Mutating a nanobody against a protein adenylyltransferase

The target was a protein adenylyltransferase, or possibly one domain of it: MPFGIDASKNKLEDFCRRWKIREMSLFGSALRDDFTPESDIDILVSFFEDARWSLFDWVDMIEELKEITGREVDLVEQESLRNPFRRRTILANREIIYAATRS

The starting nanobody, numbered sequentially along its chain: QVQLQESGGGLVQAGGSLRLSCAASGYGLIVLDAGWYRQAPGKEREFVAAIDPDGSTDYADSVKGRFTISRDNAKNTVYLQMNSLKPEDTAVYYCAAIIYVDGSRLYWGQGTQVTVSS

Co-folded model of the target and the binder:
Amino acid sequence: MPFGIDASKNKLEDFCRRWKIREMSLFGSALRDDFTPESDIDILVSFFEDARWSLFDWVDMIEELKEITGREVDLVEQESLRNPFRRRTILANREIIYAATRS
Amino acid sequence: QVQLQESGGGLVQAGGSLRLSCAASGYGLIVLDAGWYRQAPGKEREFVAAIDPDGSTDYADSVKGRFTISRDNAKNTVYLQMNSLKPEDTAVYYCAAIIYVDGSRLYWGQGTQVTVSS
């Protein structure tokens, strides 16, 4: 992970469980060679079907992610990507950092 | 390119009223959940009010009964009617919205100053 200090991994896993996240990925600028400590992080999330998050919840999620990562965060819901070319490009070039398991 | 622009702030005496507007501009956008936060100098930003796409509202306890949030979906605009203003309401008011263009994201306005004099 370009910002991927392992110290954040447990916090990210806990975050994803609490916010009903099925999958979390890095994409965009977070994966480029010119990524710096000051760069914003583009995060893609897919939620479980029973998640319904208000404005307040989105603000809280982003603030918690800023605390965990130490950076400004741009959070995008995967299912809201409707342009097929852009969606394909993002999904092909993402780095999955959390995926929920079902056994 | 999506932008949120607040307007309607200013100076008002205690007991007065102001109406804030927040207009979303950009091509092909839909405003989903939207609301207002405020930040006084030296304090953390705090929630004020929110409204969902169906018109359901939520308010901070400190403003219930005095503030009313509303929306005009045709204009992509959200309003905050502020009545019975108190000096404690003095802050920069920020519009926030989840906006769908291609991928839902959180956007913030630049803020509008509200000053309530005693």

All structures and effects on binding described here were computed, not measured in a laboratory.

The G103L/L106M mutant was predicted to bind much worse than the starting nanobody. In CDR3, G103 had made a backbone hydrogen bond with target S80, and L106 had packed against target V59 and I62. The mutant could not be placed reliably, so neither mutation could be blamed individually.

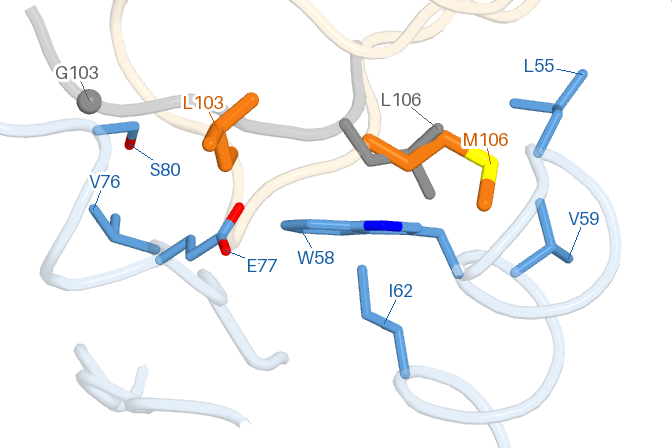
G103L/L106M laid onto the parent's pose near target V59, I62 and S80, with old side chains gray, new ones orange and target residues blue. The close-ups each come from a single predicted structure, whose polar contacts are dashed; a bond that most other predictions lack is treated as absent in the text.

G35A/D52W was predicted to bind better and became the parent, the design carried forward. In CDR1, G35 had only grazed target L55, whereas alanine packed against it. In CDR2, D52 had lacked a steady partner, whereas tryptophan lay against target S54 and F56. Binder Y37 shifted from target V59 to L55, and binder D33 gained a hydrogen bond to the L55 backbone. Both mutations plausibly helped cover this hydrophobic patch.

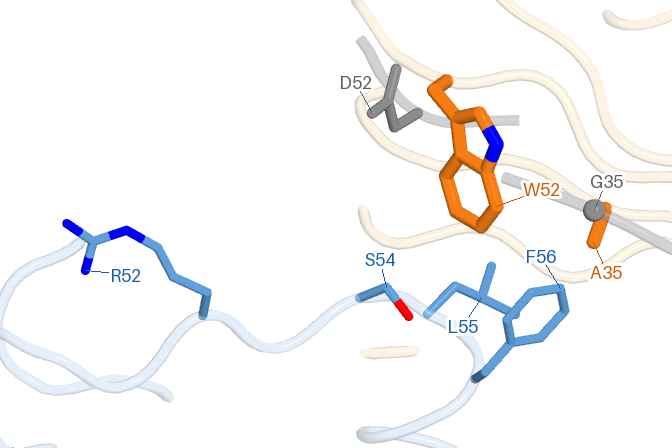
G35A/D52W beside target S54, L55 and F56.

Predicted binding was worse for W52D/S104T. Aspartate gave up the tryptophan's packing on target S54 and F56. In CDR3, threonine kept the serine's backbone hydrogen bond to target S80 and added a side-chain bond to it, a backbone bond with E77 and packing on W58. These gains apparently did not cover the loss.

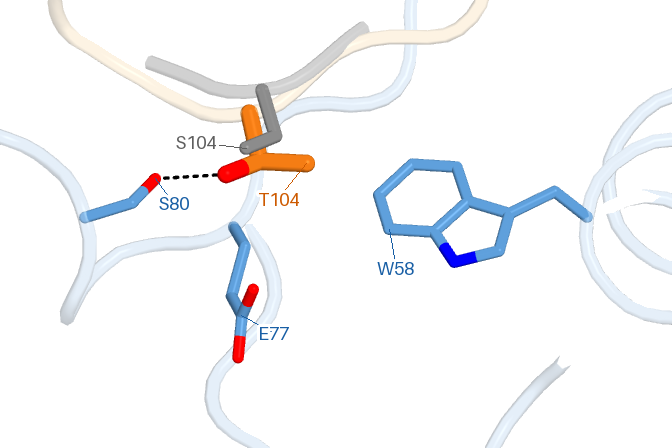
S104T beside target W58, E77 and S80.

With W52D alone, the nanobody was predicted to bind much worse. Contact with target S54 and F56 vanished again, as did the D33 hydrogen bond and Y37 packing at target L55. The large aromatic ring therefore seemed to steady the surrounding interface, and the previous mutant's milder decline suggested that T104 had partly compensated.

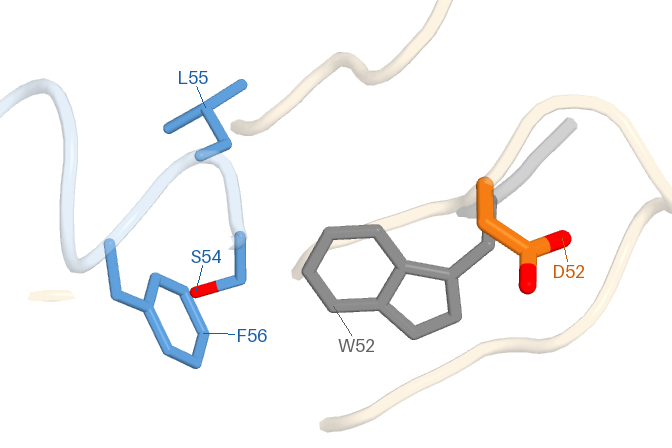
W52D beside target S54, L55 and F56.

A35I also gave much worse predicted binding. Alanine had packed against target L55, but isoleucine left the complex without a dependable pose. The space probably accommodated a methyl group but not a larger, branched side chain.

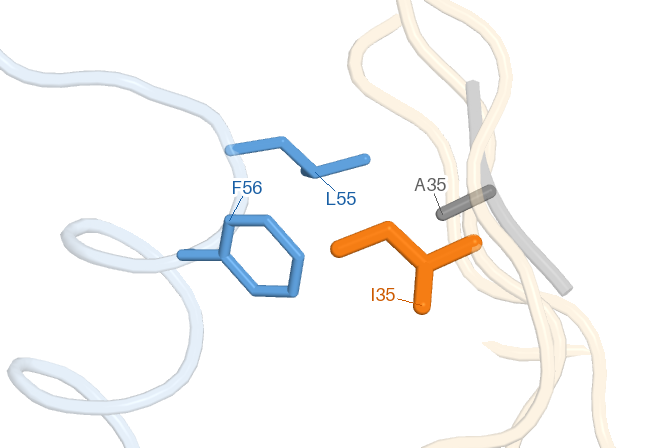
A35I beside target L55 and F56.

The CDR3 mutant D102E/G103S was predicted to bind worse. Glutamate preserved the aspartate's salt bridge with target R86, but its backbone bonded to R82 instead of R86. Serine packed on target L81, which glycine had scarcely reached. Binder Y100 lost a hydrogen bond to target R82, and L106 lost contact with target W58, suggesting that the loop had shifted.

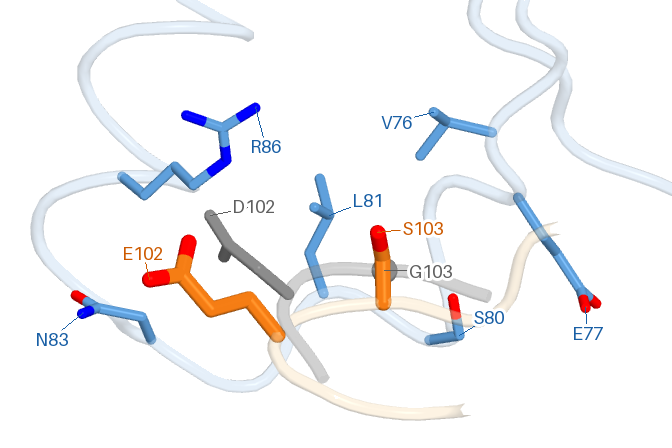
D102E/G103S beside target S80, L81 and R86.

For G28V/I98L, the prediction was again worse binding. Position 28 in CDR1 had no steady contact before or after. In CDR3, I98 had packed on target L55 and W58, while leucine here reached only W58. Either that loss or an indirect effect of V28 could have been responsible.

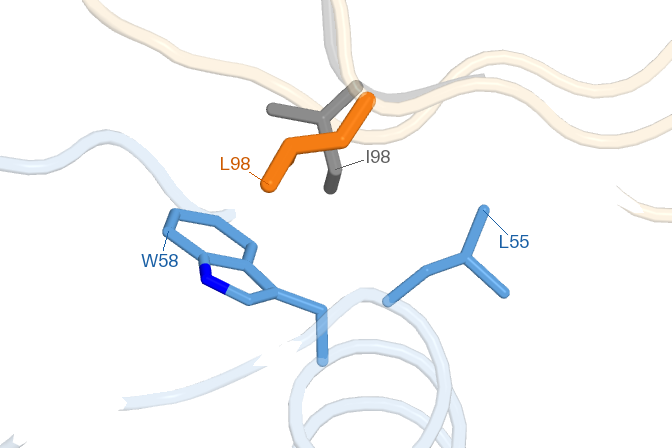
I98L beside target L55 and W58.

G103S by itself was predicted to bind worse than the parent. Although serine packed on target S80 and L81, the D102 backbone again switched from target R86 to R82, and L106 again left target W58. Glycine, which can adopt backbone angles that other residues resist, may have allowed a better fit of the loop.

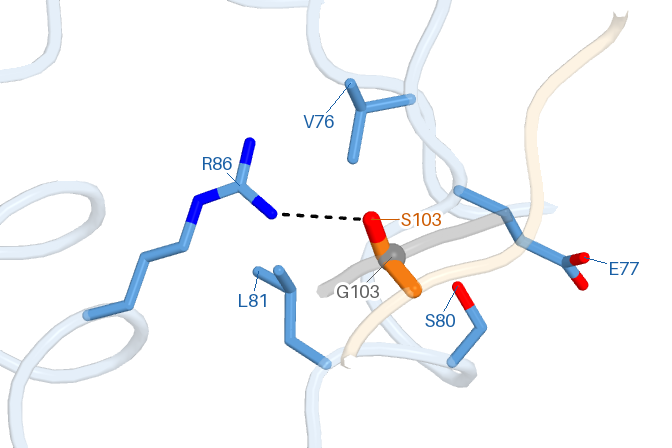
G103S beside target S80, L81 and R86.

D33N/I98V was expected to bind much worse. D33 had packed on target L55 and hydrogen-bonded to its backbone, while I98 had covered L55 and W58. Removing a charge and shortening a hydrophobic side chain were modest changes, but both bordered the same target leucine, and no trustworthy pose emerged to separate their effects.

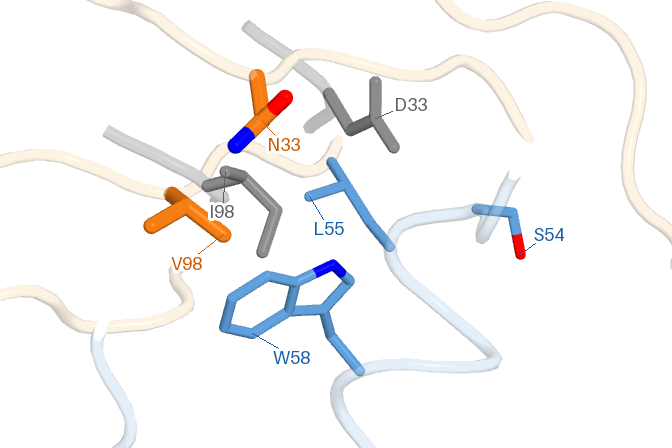
D33N/I98V beside target S54, L55 and W58.

The single mutation I98R made predicted binding worse. Arginine retained the isoleucine's packing on target L55 and W58 and also reached S54, so the contacts did not explain the decline. One possibility was the cost of holding a charged group against a hydrophobic surface.

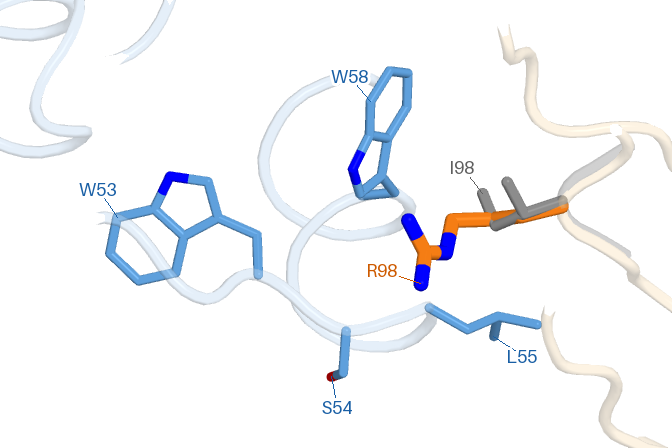
I98R beside target S54, L55 and W58.

Much worse binding was predicted for D33M/D102E. Methionine could not reproduce the D33 side chain's hydrogen bond to the target L55 backbone, and glutamate lengthened the acid that paired with target R86. The complex had no reliable pose. Because E102 had kept its salt bridge in an earlier mutant, suspicion fell more on M33, though this was not isolated.

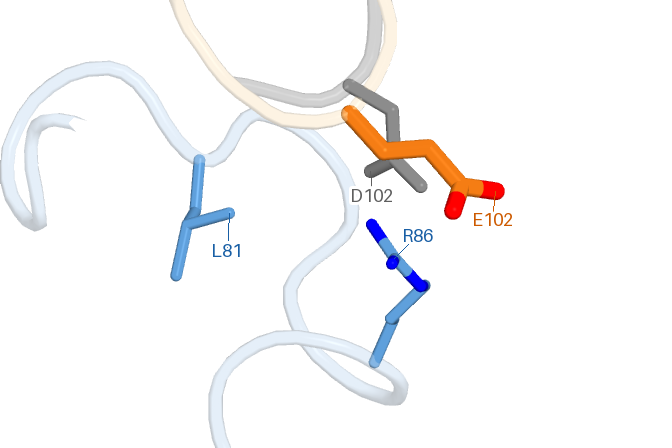
D102E laid onto the parent's pose beside target L81 and R86.

The CDR3 mutant A96S/I98R/L106Y was likewise predicted to bind much worse. A96 had lain at the edge of target L55, I98 against L55 and W58, and L106 against L55, W58, V59 and I62. All three replacements brought polar groups to this hydrophobic face, which might explain why the pose became uncertain.

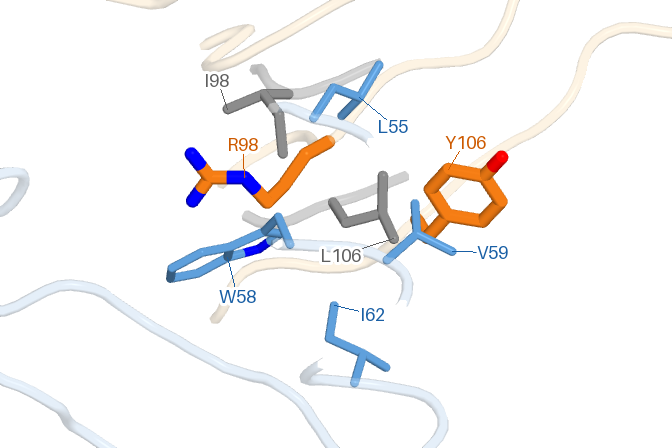
I98R/L106Y beside target L55, W58, V59 and I62.

Y100R/R105Y was predicted to bind about as well as the parent, which was retained. Y100 had packed on and hydrogen-bonded to target S80 and R82; arginine kept only the R82 packing and brought like charges together. Conversely, R105Y replaced a like-charge approach to target R86 with a hydrogen bond, while still packing on V76. The two effects may have cancelled.

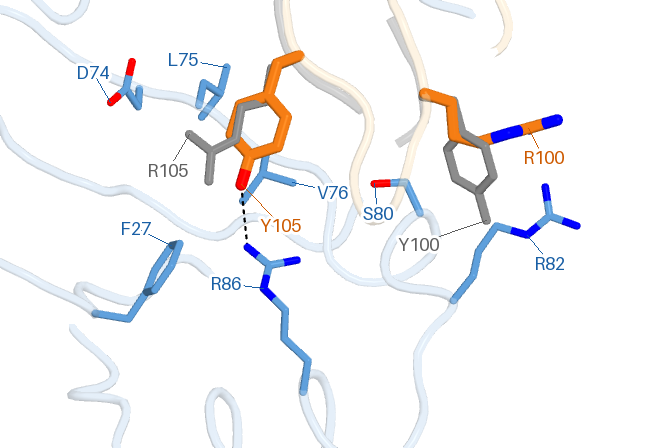
Y100R/R105Y beside target V76, S80, R82 and R86.

With A50D/G103Y/L106F, predicted binding was much worse. The mutations put a charge in CDR2 near target F56, a ring in place of the glycine near S80, and a bulkier residue against L55, W58, V59 and I62. Any of these could have disturbed the fit, and no convincing pose was available to tell which.

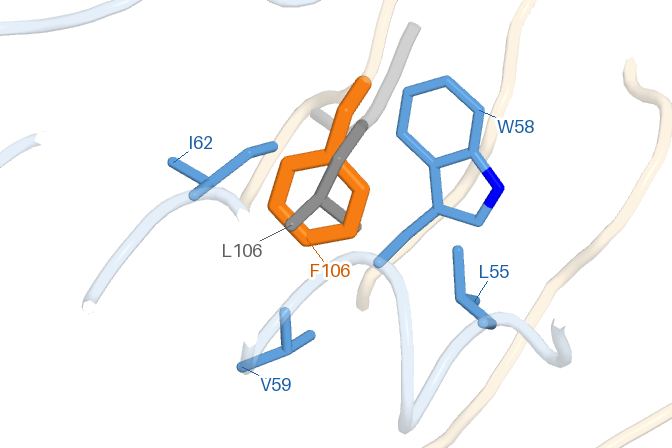
L106F beside target L55, W58, V59 and I62.

S104T on its own was predicted to bind better and became the new parent. Threonine kept the serine's backbone bond to target S80, added a side-chain bond to it and gained a backbone bond with E77. The backbones of binder G28 and V101 also bonded to target R82, although Y100 lost its bond there and W108 left target V59. Threonine's branching may have held the loop in a shape suited to these bonds.

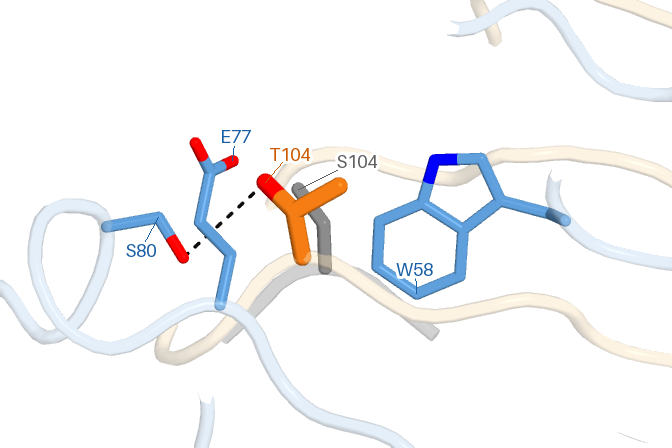
S104T beside target W58, E77 and S80.

I98L/Y100L/V101D was predicted to bind better than that parent and replaced it. This time L98 packed on both target L55 and W58, as isoleucine had. L100 kept the tyrosine's packing on target R82 but not S80, and D101 kept the valine's backbone bond to R82. Binder D102 gained packing on target R86, and T104 on target W58. The added negative charge may have suited the nearby arginines, but no single mutation could be credited.

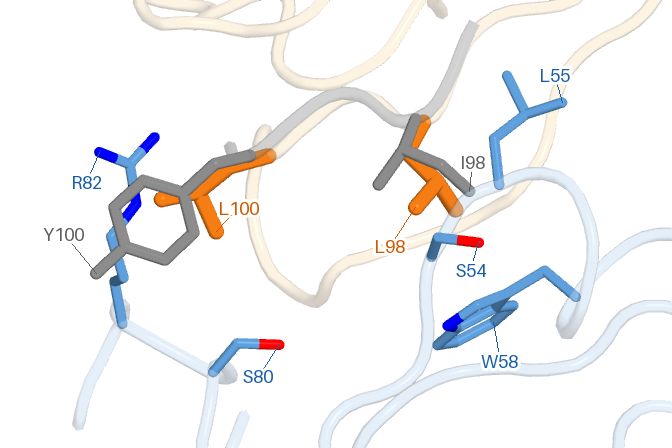
I98L/Y100L beside target L55, W58, S80 and R82.

The L98A/T104K mutant was predicted to bind worse. Alanine lost the leucine's contact with target W58 and hardly reached L55. Lysine kept the threonine's backbone bonds and W58 contact and packed on target E77, but lost the side-chain bond to S80. Binder A35 and Y37 also left target L55, and R45 lost its salt bridge with target E63, suggesting a broader loosening.

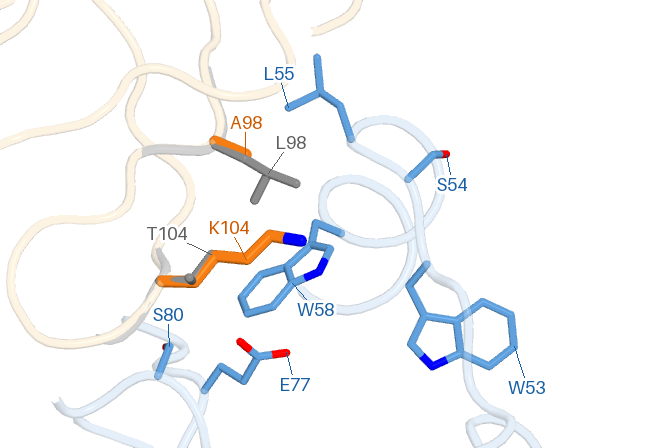
L98A/T104K beside target L55, W58, E77 and S80.

The best design overall carried G35A/D52W/I98L/Y100L/V101D/S104T. It had a confidently modelled interface and was predicted to bind much better than the starting nanobody.

Its sequence: QVQLQESGGGLVQAGGSLRLSCAASGYGLIVLDAAWYRQAPGKEREFVAAIWPDGSTDYADSVKGRFTISRDNAKNTVYLQMNSLKPEDTAVYYCAALILDDGTRLYWGQGTQVTVSS

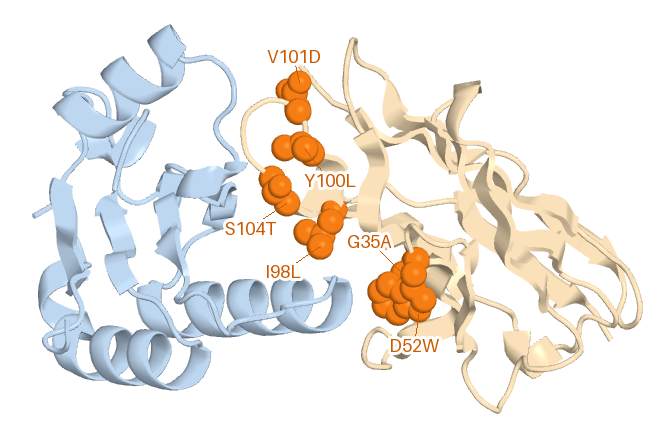
The final complex, with the target pale blue, the nanobody pale orange and side chains that differ from the start as orange spheres.

The predictions favored close hydrophobic coverage of target L55, F56, W58, V59 and I62. On the binder, this meant a small alanine at 35, tryptophan at 52, and leucine or isoleucine at 98, supported by Y37, F47, L106 and W108. Binder D33 supplied a hydrogen bond to the target L55 backbone, and R45 paired with target E63.

At the polar stretch of target E77 to R86, the predictions favored aspartate at binder position 102 to pair with R86, glycine at 103, and threonine at 104 to bond with E77 and S80. They argued against bulky branching at 35, aspartate at 52, arginine at 98 and a side chain at 103. Replacing D33 or L106 also fared poorly, although those mutations were only ever modelled together with others.